Reshaping a nanobody against a fungal glutaredoxin-like protein

The starting design was a 119-residue nanobody that lay against a glutaredoxin-like protein from Fungi incertae sedis, using all three CDR loops and part of its framework. The structures and binding outcomes here are all predictions, with no measurements behind them.

Target: MAFRSARHVVTLFTKAGQCSLCDEAKHALLRLRKQVDFELKEVDILERENAEFRRLYQYDIPVIHVNGKPAQKHRVVEEKLYRLLTQS

Starting nanobody: QVQLVESGGGLVQAGGSLRLSCAASGSIFSFYYEGWYRQAPGKQRELVATIYSDGTTHYADSVKGRFTISRDNAKNTVYLQMNSLKPEDTAVYYCRHDDWDDEYDASYWGQGTQVTVSS

The two are predicted to dock like this:
Amino acid sequence: MAFRSARHVVTLFTKAGQCSLCDEAKHALLRLRKQVDFELKEVDILERENAEFRRLYQYDIPVIHVNGKPAQKHRVVEEKLYRLLTQS
Amino acid sequence: QVQLVESGGGLVQAGGSLRLSCAASGSIFSFYYEGWYRQAPGKQRELVATIYSDGTTHYADSVKGRFTISRDNAKNTVYLQMNSLKPEDTAVYYCRHDDWDDEYDASYWGQGTQVTVSS
Repeated sequence: MAFRSARHVVTLFTKAGQCSLCDEAKHALLRLRKQVDFELKEVDILERENAEFRRLYQYDIPVIHVNGKPAQKHRVVEEKLYRLLTQS
Repeated sequence: QVQLVESGGGLVQAGGSLRLSCAASGSIFSFYYEGWYRQAPGKQRELVATIYSDGTTHYADSVKGRFTISRDNAKNTVYLQMNSLKPEDTAVYYCRHDDWDDEYDASYWGQGTQVTVSS
């Protein structure tokens, strides 16, 4: 019997090519994923289809959602996110 | 509610220095993120420098080595020391304060201070 280990979705909202904070956040999430299994989705707010996210988040990026709900902005604090991903 | 008042802007020759201040007042519950953004005419507002509650800082590549962000916690004031100024640094500079890391929590902007660097 195998356990399902991927039960959280982490969405990272970024701006491609012009956001060093976004690069730092992605690196932190990749480190964290070695410890806790989750699906990582990336949303580039500069893509045409993402115009509403650009309006909402352009000054907050990187923005991190967990399971569609706001969790962190400006950076990933790995310890805080780890706790969120491992509770319940 | 938090009010942010920027000061210290002005006209300066290329190669010169300015020190911006952003004083926070009002109902300050906490401090997670403070930063300086700038907006040049016809451009979008961009991040310049940030300081977090744990003292960590971050700088845009265009200002690294020339600008230094710092904070006086007792005065709830954040500073931006700008050295070796270039005409490309000409912009309105805005300070920003976030109480918490959650986007549901309040974020505040100052009204802006003009920095003009003449060649």

Numbering is sequential along each chain, not an antibody scheme. The loops gathered around target Lys73, His74 and Arg75, with binder Asp98 and Asp54 forming salt bridges to the lysine and arginine, respectively. Framework residues Tyr37, Arg45 and Trp109 surrounded target Tyr59, binder Arg96 paired with target Asp60, and binder His58 met target Ser20 and Leu21. Each mutant was made from the best design so far, called the parent.

With Y52K+D101Y present, the binder's predicted hold loosened greatly. In the parent, CDR2 Tyr52 had hydrogen-bonded to the backbone of target His74 and rested against Arg75, while CDR3 Asp101 paired with target Lys80. The mutant could not be placed reliably, perhaps because it brought positive charge to a basic patch while removing an acid.

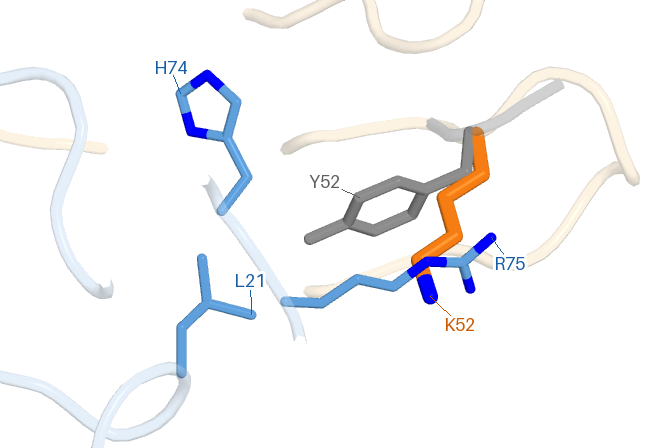
Y52K is overlaid on the parent's pose near target Leu21, His74 and Arg75, with the old side chain gray, the new one orange and target residues blue. Throughout, dashed lines are the polar contacts of just the one model drawn; the description keeps to bonds found in a majority of the models.

The Y33W+Y52K+W100Y+D101Y mutation severely compromised predicted affinity. Binder Tyr33 had leaned on target His74, and binder Trp100 had grazed target Lys73. Exchanging these aromatics did not rescue the previous pair, and no dependable pose emerged.

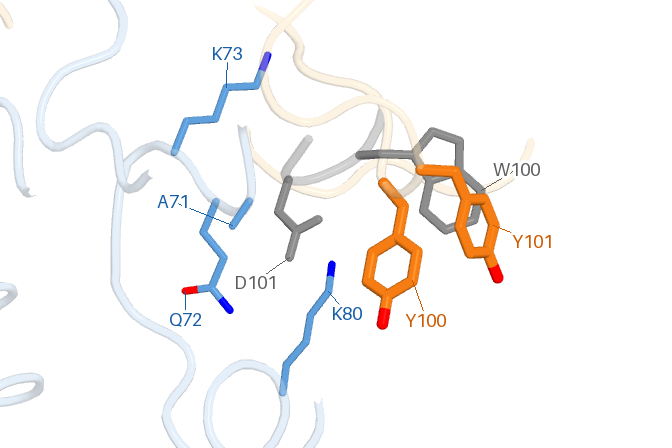
D101Y and W100Y are overlaid on the parent's pose near target Ala71, Gln72, Lys73 and Lys80.

With Y52F+D101E+D102F, the binder was predicted to grip better, and it became the parent. Phe52 gave up the hydroxyl's hydrogen bond but stayed against target His74 and Arg75 and reached Leu21, which binder Leu47 released. Glu101 kept the backbone bond to target Lys73 and the salt bridge to Lys80, while Phe102 settled against target Ala71, which the aspartate had only brushed. Added nonpolar contact plausibly helped, though no substitution was tested alone.

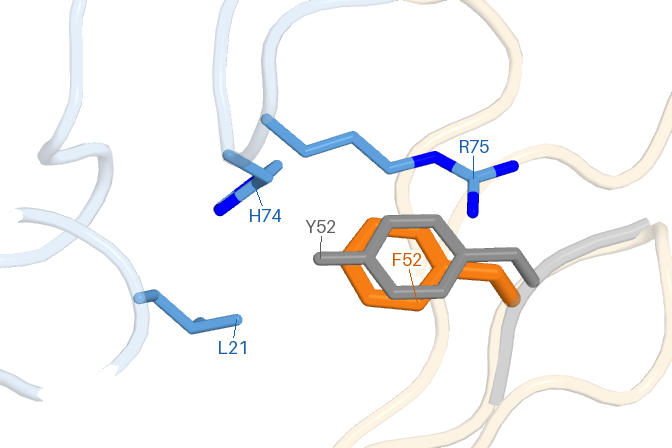
Y52F is shown beside target Leu21, His74 and Arg75.

Y33W+F52Y+D105E, compared with the parent, was predicted to reduce affinity sharply. Trp33 still met target His74, Tyr52 regained its hydrogen bond but left target Leu21, and Glu105 made no lasting contact. Binder Glu101 also lost its bonds to target Lys73 and Lys80, suggesting a disturbance that spread beyond the substituted sites.

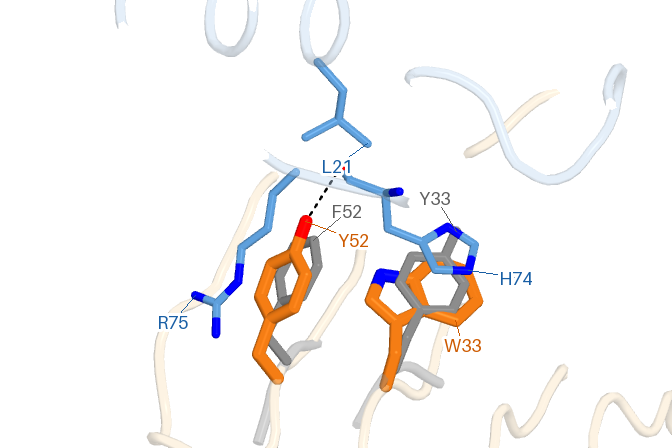
F52Y and Y33W are shown with target Leu21, His74 and Arg75.

Under F29S+T56I, computed affinity went up, and both substitutions were carried forward. CDR1 position 29 had no stable contact before or after, and CDR2 position 56 only skimmed target Arg75 in either form. The contacts did not explain the gain.

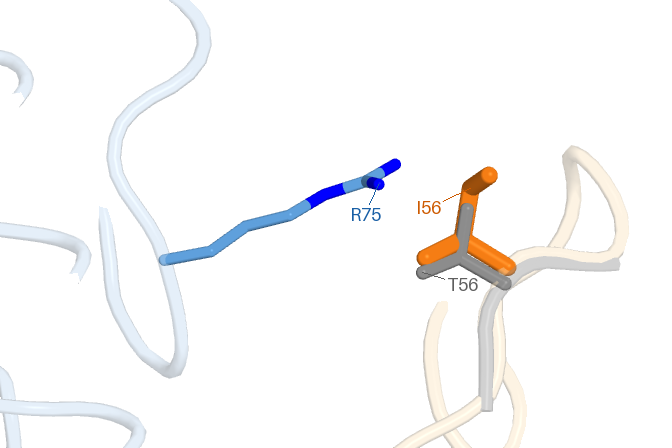
T56I is shown near target Arg75.

Relative to the parent, Y32D+Y104D seemed to disfavor complex formation in the model. CDR1 Tyr32 had bonded to the backbone of target Lys73 and lain against His74, whereas Asp32 held neither, a likely cost. Position 104 was disengaged either way. Binder Trp100 gained contact with target Lys73 and His74, but binder Asp98 lost its packing against that lysine.

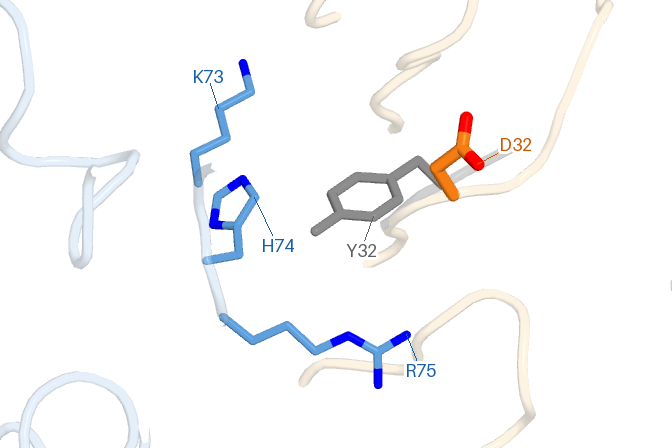
Y32D is shown with target Lys73, His74 and Arg75.

Once Y32R+F52E+D54Y+E103A was present, the modelled hold loosened drastically, leaving no trustworthy pose. The mutant removed the Phe52 ring from target His74 and Arg75, along with the Asp54 salt bridge to that arginine. Arg32 may also have been repelled by this basic stretch.

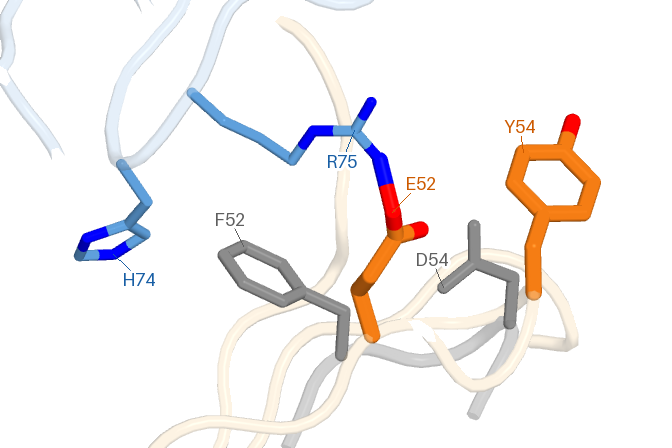
F52E and D54Y are shown with target His74 and Arg75.

The Y32D+E34M mutation compromised predicted affinity. Asp32 again forfeited the tyrosine's contacts, and CDR1 position 34 engaged the target in neither form. Binder Glu101 also lost its backbone bond to target Lys73 and its packing against Lys80, which may have added to the cost.

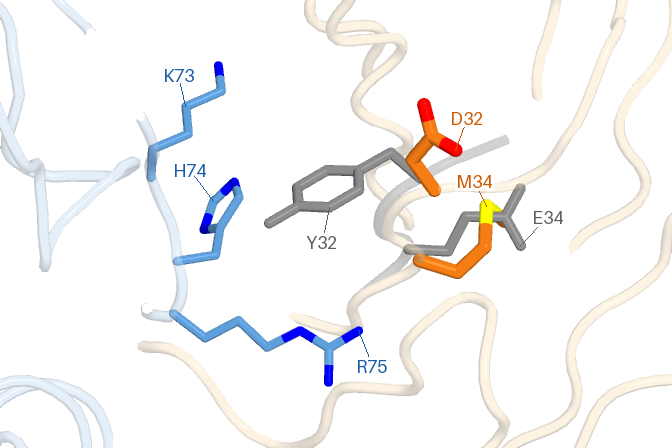
Y32D and E34M are shown near target Lys73, His74 and Arg75.

With Y32V+Y33D+H58F+W100I, the binder was expected to grip far worse, and its placement was uncertain. Both CDR1 rings that had met target His74 were gone, and phenylalanine could not reproduce the hydrogen bond from binder His58 to target Ser20. Either loss could have mattered.

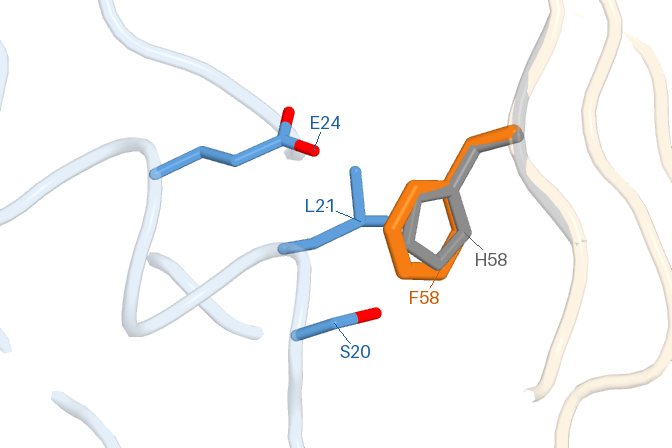
H58F is overlaid on the parent's pose near target Ser20, Leu21 and Glu24.

Y33E+H58Y+D98W+F102W was predicted to reduce affinity far below the parent's. Asp98 had paired with target Lys73 and hydrogen-bonded to His74, while Phe102 by now lay along target Pro70 through Lys73. No reliable complex emerged, but replacing a well-matched acid with a bulky ring was one plausible cause.

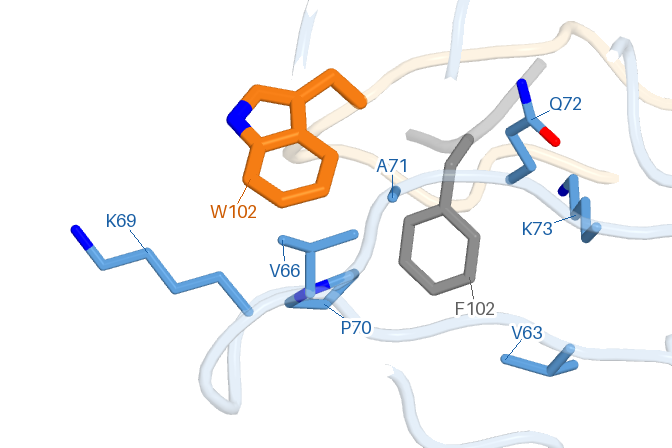
F102W is overlaid on the parent's pose near target Val63 and Pro70 through Lys73.

Under Y32Q+F52D+D54E+H58L, predicted affinity fell steeply, with no convincing pose. The rings at binder positions 32 and 52 had covered target His74, and His58 had bonded to target Ser20. Extra negative charge near target Arg75 apparently could not make up for them.

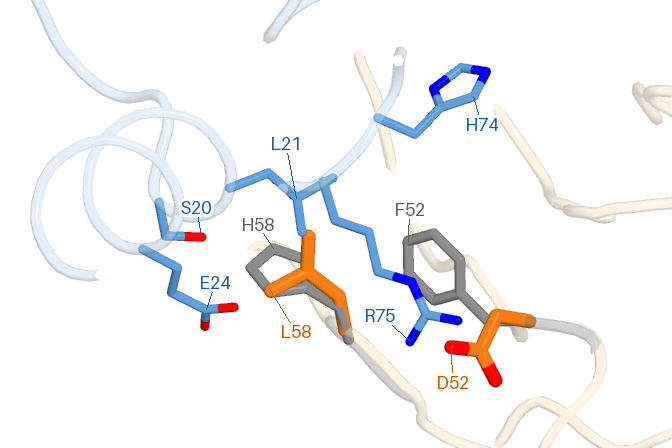
H58L and F52D are overlaid on the parent's pose near target Ser20, Leu21, His74 and Arg75.

Relative to the parent, Y32D+E34M+E103D+Y104D favored complex formation in the prediction, and this mutant became the new parent. Here Asp32 formed a salt bridge with target Arg75, while the other substituted residues made no lasting contact. In CDR3, Trp100 took over the backbone bond to target Lys73 from binder Glu101 and met target Gln72. Only E103D had been absent from both earlier Asp32 mutants, but the benefit may have required the combination.

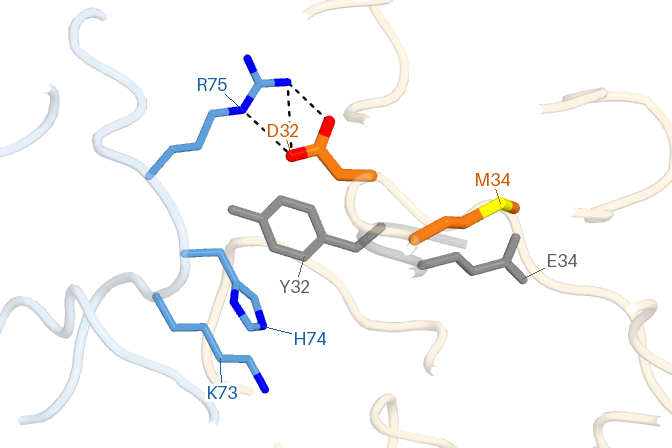
Y32D and E34M are shown with target Lys73, His74 and Arg75.

With D54T+D98R in place, the computed hold loosened greatly, and the binder found no dependable position. The acids that had paired with target Arg75 and Lys73 were both removed, and Arg98 probably faced repulsion from the lysine, despite the nearby target Asp60.

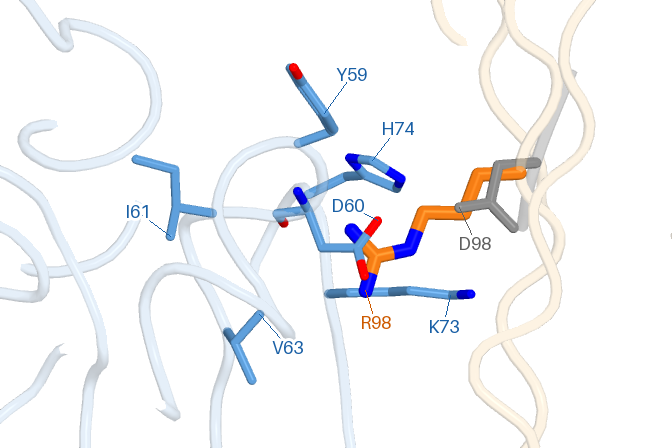
D98R is overlaid on the parent's pose near target Asp60, Lys73 and His74.

The Y33K+H58Q+D98Y+F102Y mutation badly compromised predicted affinity and left the pose unresolved. It removed the Asp98 charge and the Tyr33 ring. The parent's Phe102 had also come to reach target Tyr57 and Val63, a largely nonpolar site where a hydroxyl might fit poorly, though these effects could not be separated.

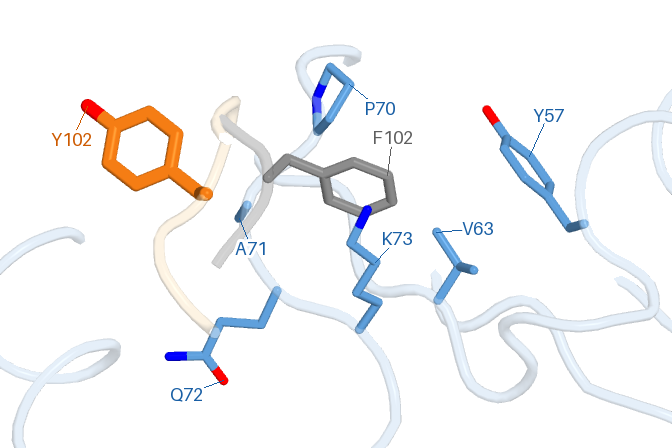
F102Y is shown with target Tyr57, Val63 and Pro70 through Lys73.

D99E+F102I, compared with the parent, was predicted to reduce affinity markedly. Position 99 stayed marginal, but Ile102 merely grazed target Lys73, losing the ring's broad contact and the backbone bond to target Ala71. A restored salt bridge from binder Glu101 to target Lys80 did not compensate. The site seemed to need phenylalanine's size and flat shape as well as its hydrophobicity.

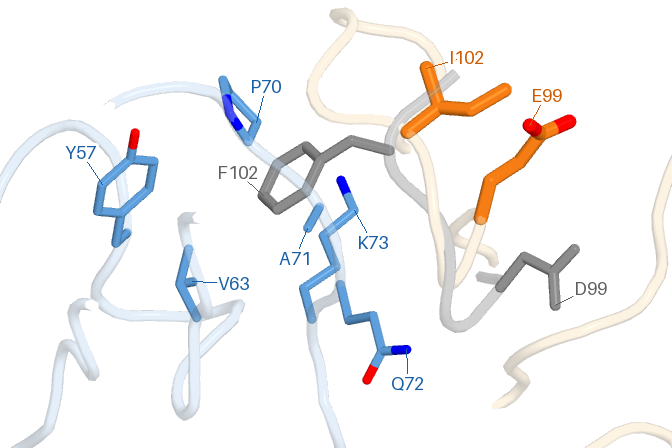
F102I and D99E are shown with target Tyr57, Val63 and Pro70 through Lys73.

Under M34G+D54E+E101D+F102G, modelled affinity dropped sharply. Glu54 kept its salt bridge to target Arg75, but Gly102, lacking a side chain, only brushed target Ala71. Binder Asp32 and Trp100 also lost their respective bonds to target Arg75 and Lys73, perhaps because the glycines loosened the loops.

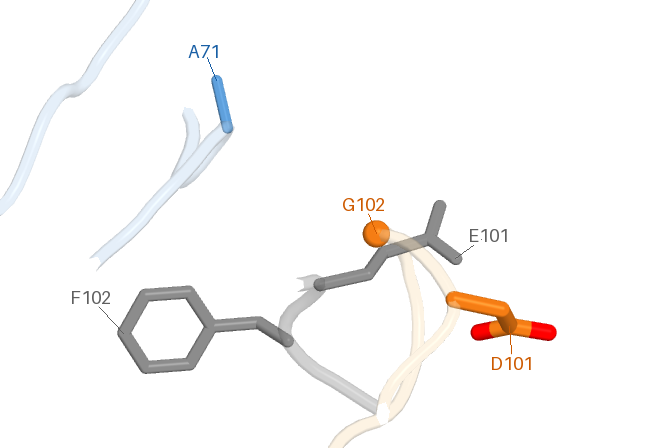
F102G and E101D are shown near target Ala71, with the parent overlaid on the mutant's pose.

Relative to the parent, Y33H+D54E+D99G+W100Y was predicted to strongly disfavor complex formation. His33 still met target His74, and Glu54 still paired with target Arg75 but approached the like-charged Glu24. Tyr100 kept its backbone bond while trading target Gln72 and Lys80 for His74 and Arg75. The binder shifted, and framework Tyr37 and Arg45 left target Tyr59, probably a costly loss.

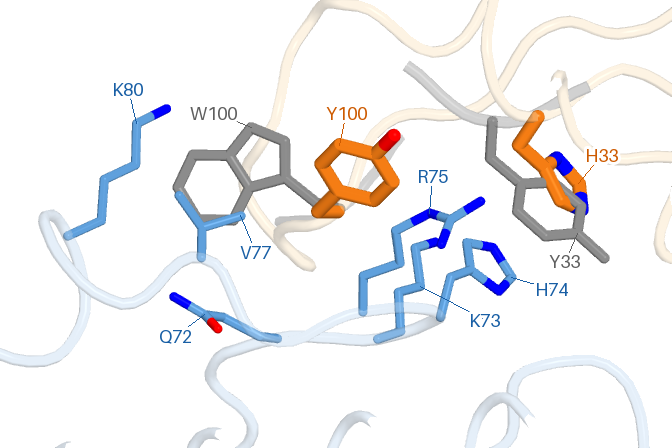
W100Y and Y33H are shown with target Gln72 through Arg75, Val77 and Lys80.

The best design therefore carried F29S+Y32D+E34M+Y52F+T56I+D101E+D102F+E103D+Y104D. It was predicted to bind far better than the start, with a confidently modelled interface.

Final nanobody: QVQLVESGGGLVQAGGSLRLSCAASGSISSFDYMGWYRQAPGKQRELVATIFSDGITHYADSVKGRFTISRDNAKNTVYLQMNSLKPEDTAVYYCRHDDWEFDDDASYWGQGTQVTVSS

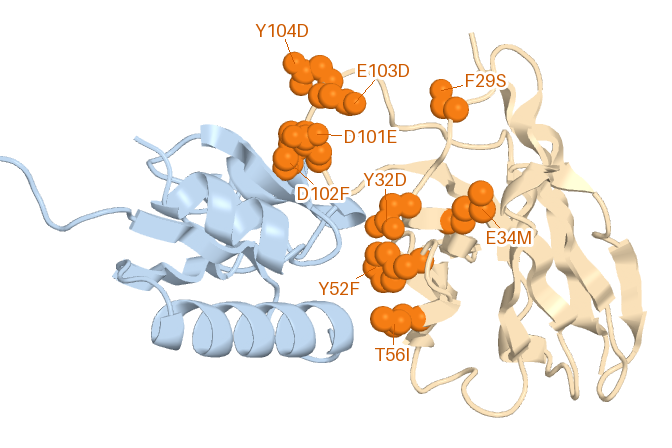
The whole complex shows the target in pale blue and the binder in pale orange, with side chains that differ from the start as orange spheres.

The predictions favored a binder that met target Lys73, His74 and Arg75 with both acids and rings: aspartates at binder positions 54 and 98, alongside Tyr33 and Phe52. Asp32 joined them only when positions 34, 103 and 104 changed with it. In CDR3, they favored Phe102 against target Tyr57, Val63 and Pro70, and Trp100 against target Gln72, Val77 and Lys80. The best design also kept binder His58 on target Ser20, binder Arg96 on target Asp60, and the framework around target Tyr59. The changes to avoid, all judged from combined substitutions, were adding positive charge near the basic stretch, replacing the interface rings or His58, and removing or lengthening the acids at the heart of the site, meaning any of the replacements tried for Asp54 or Asp98.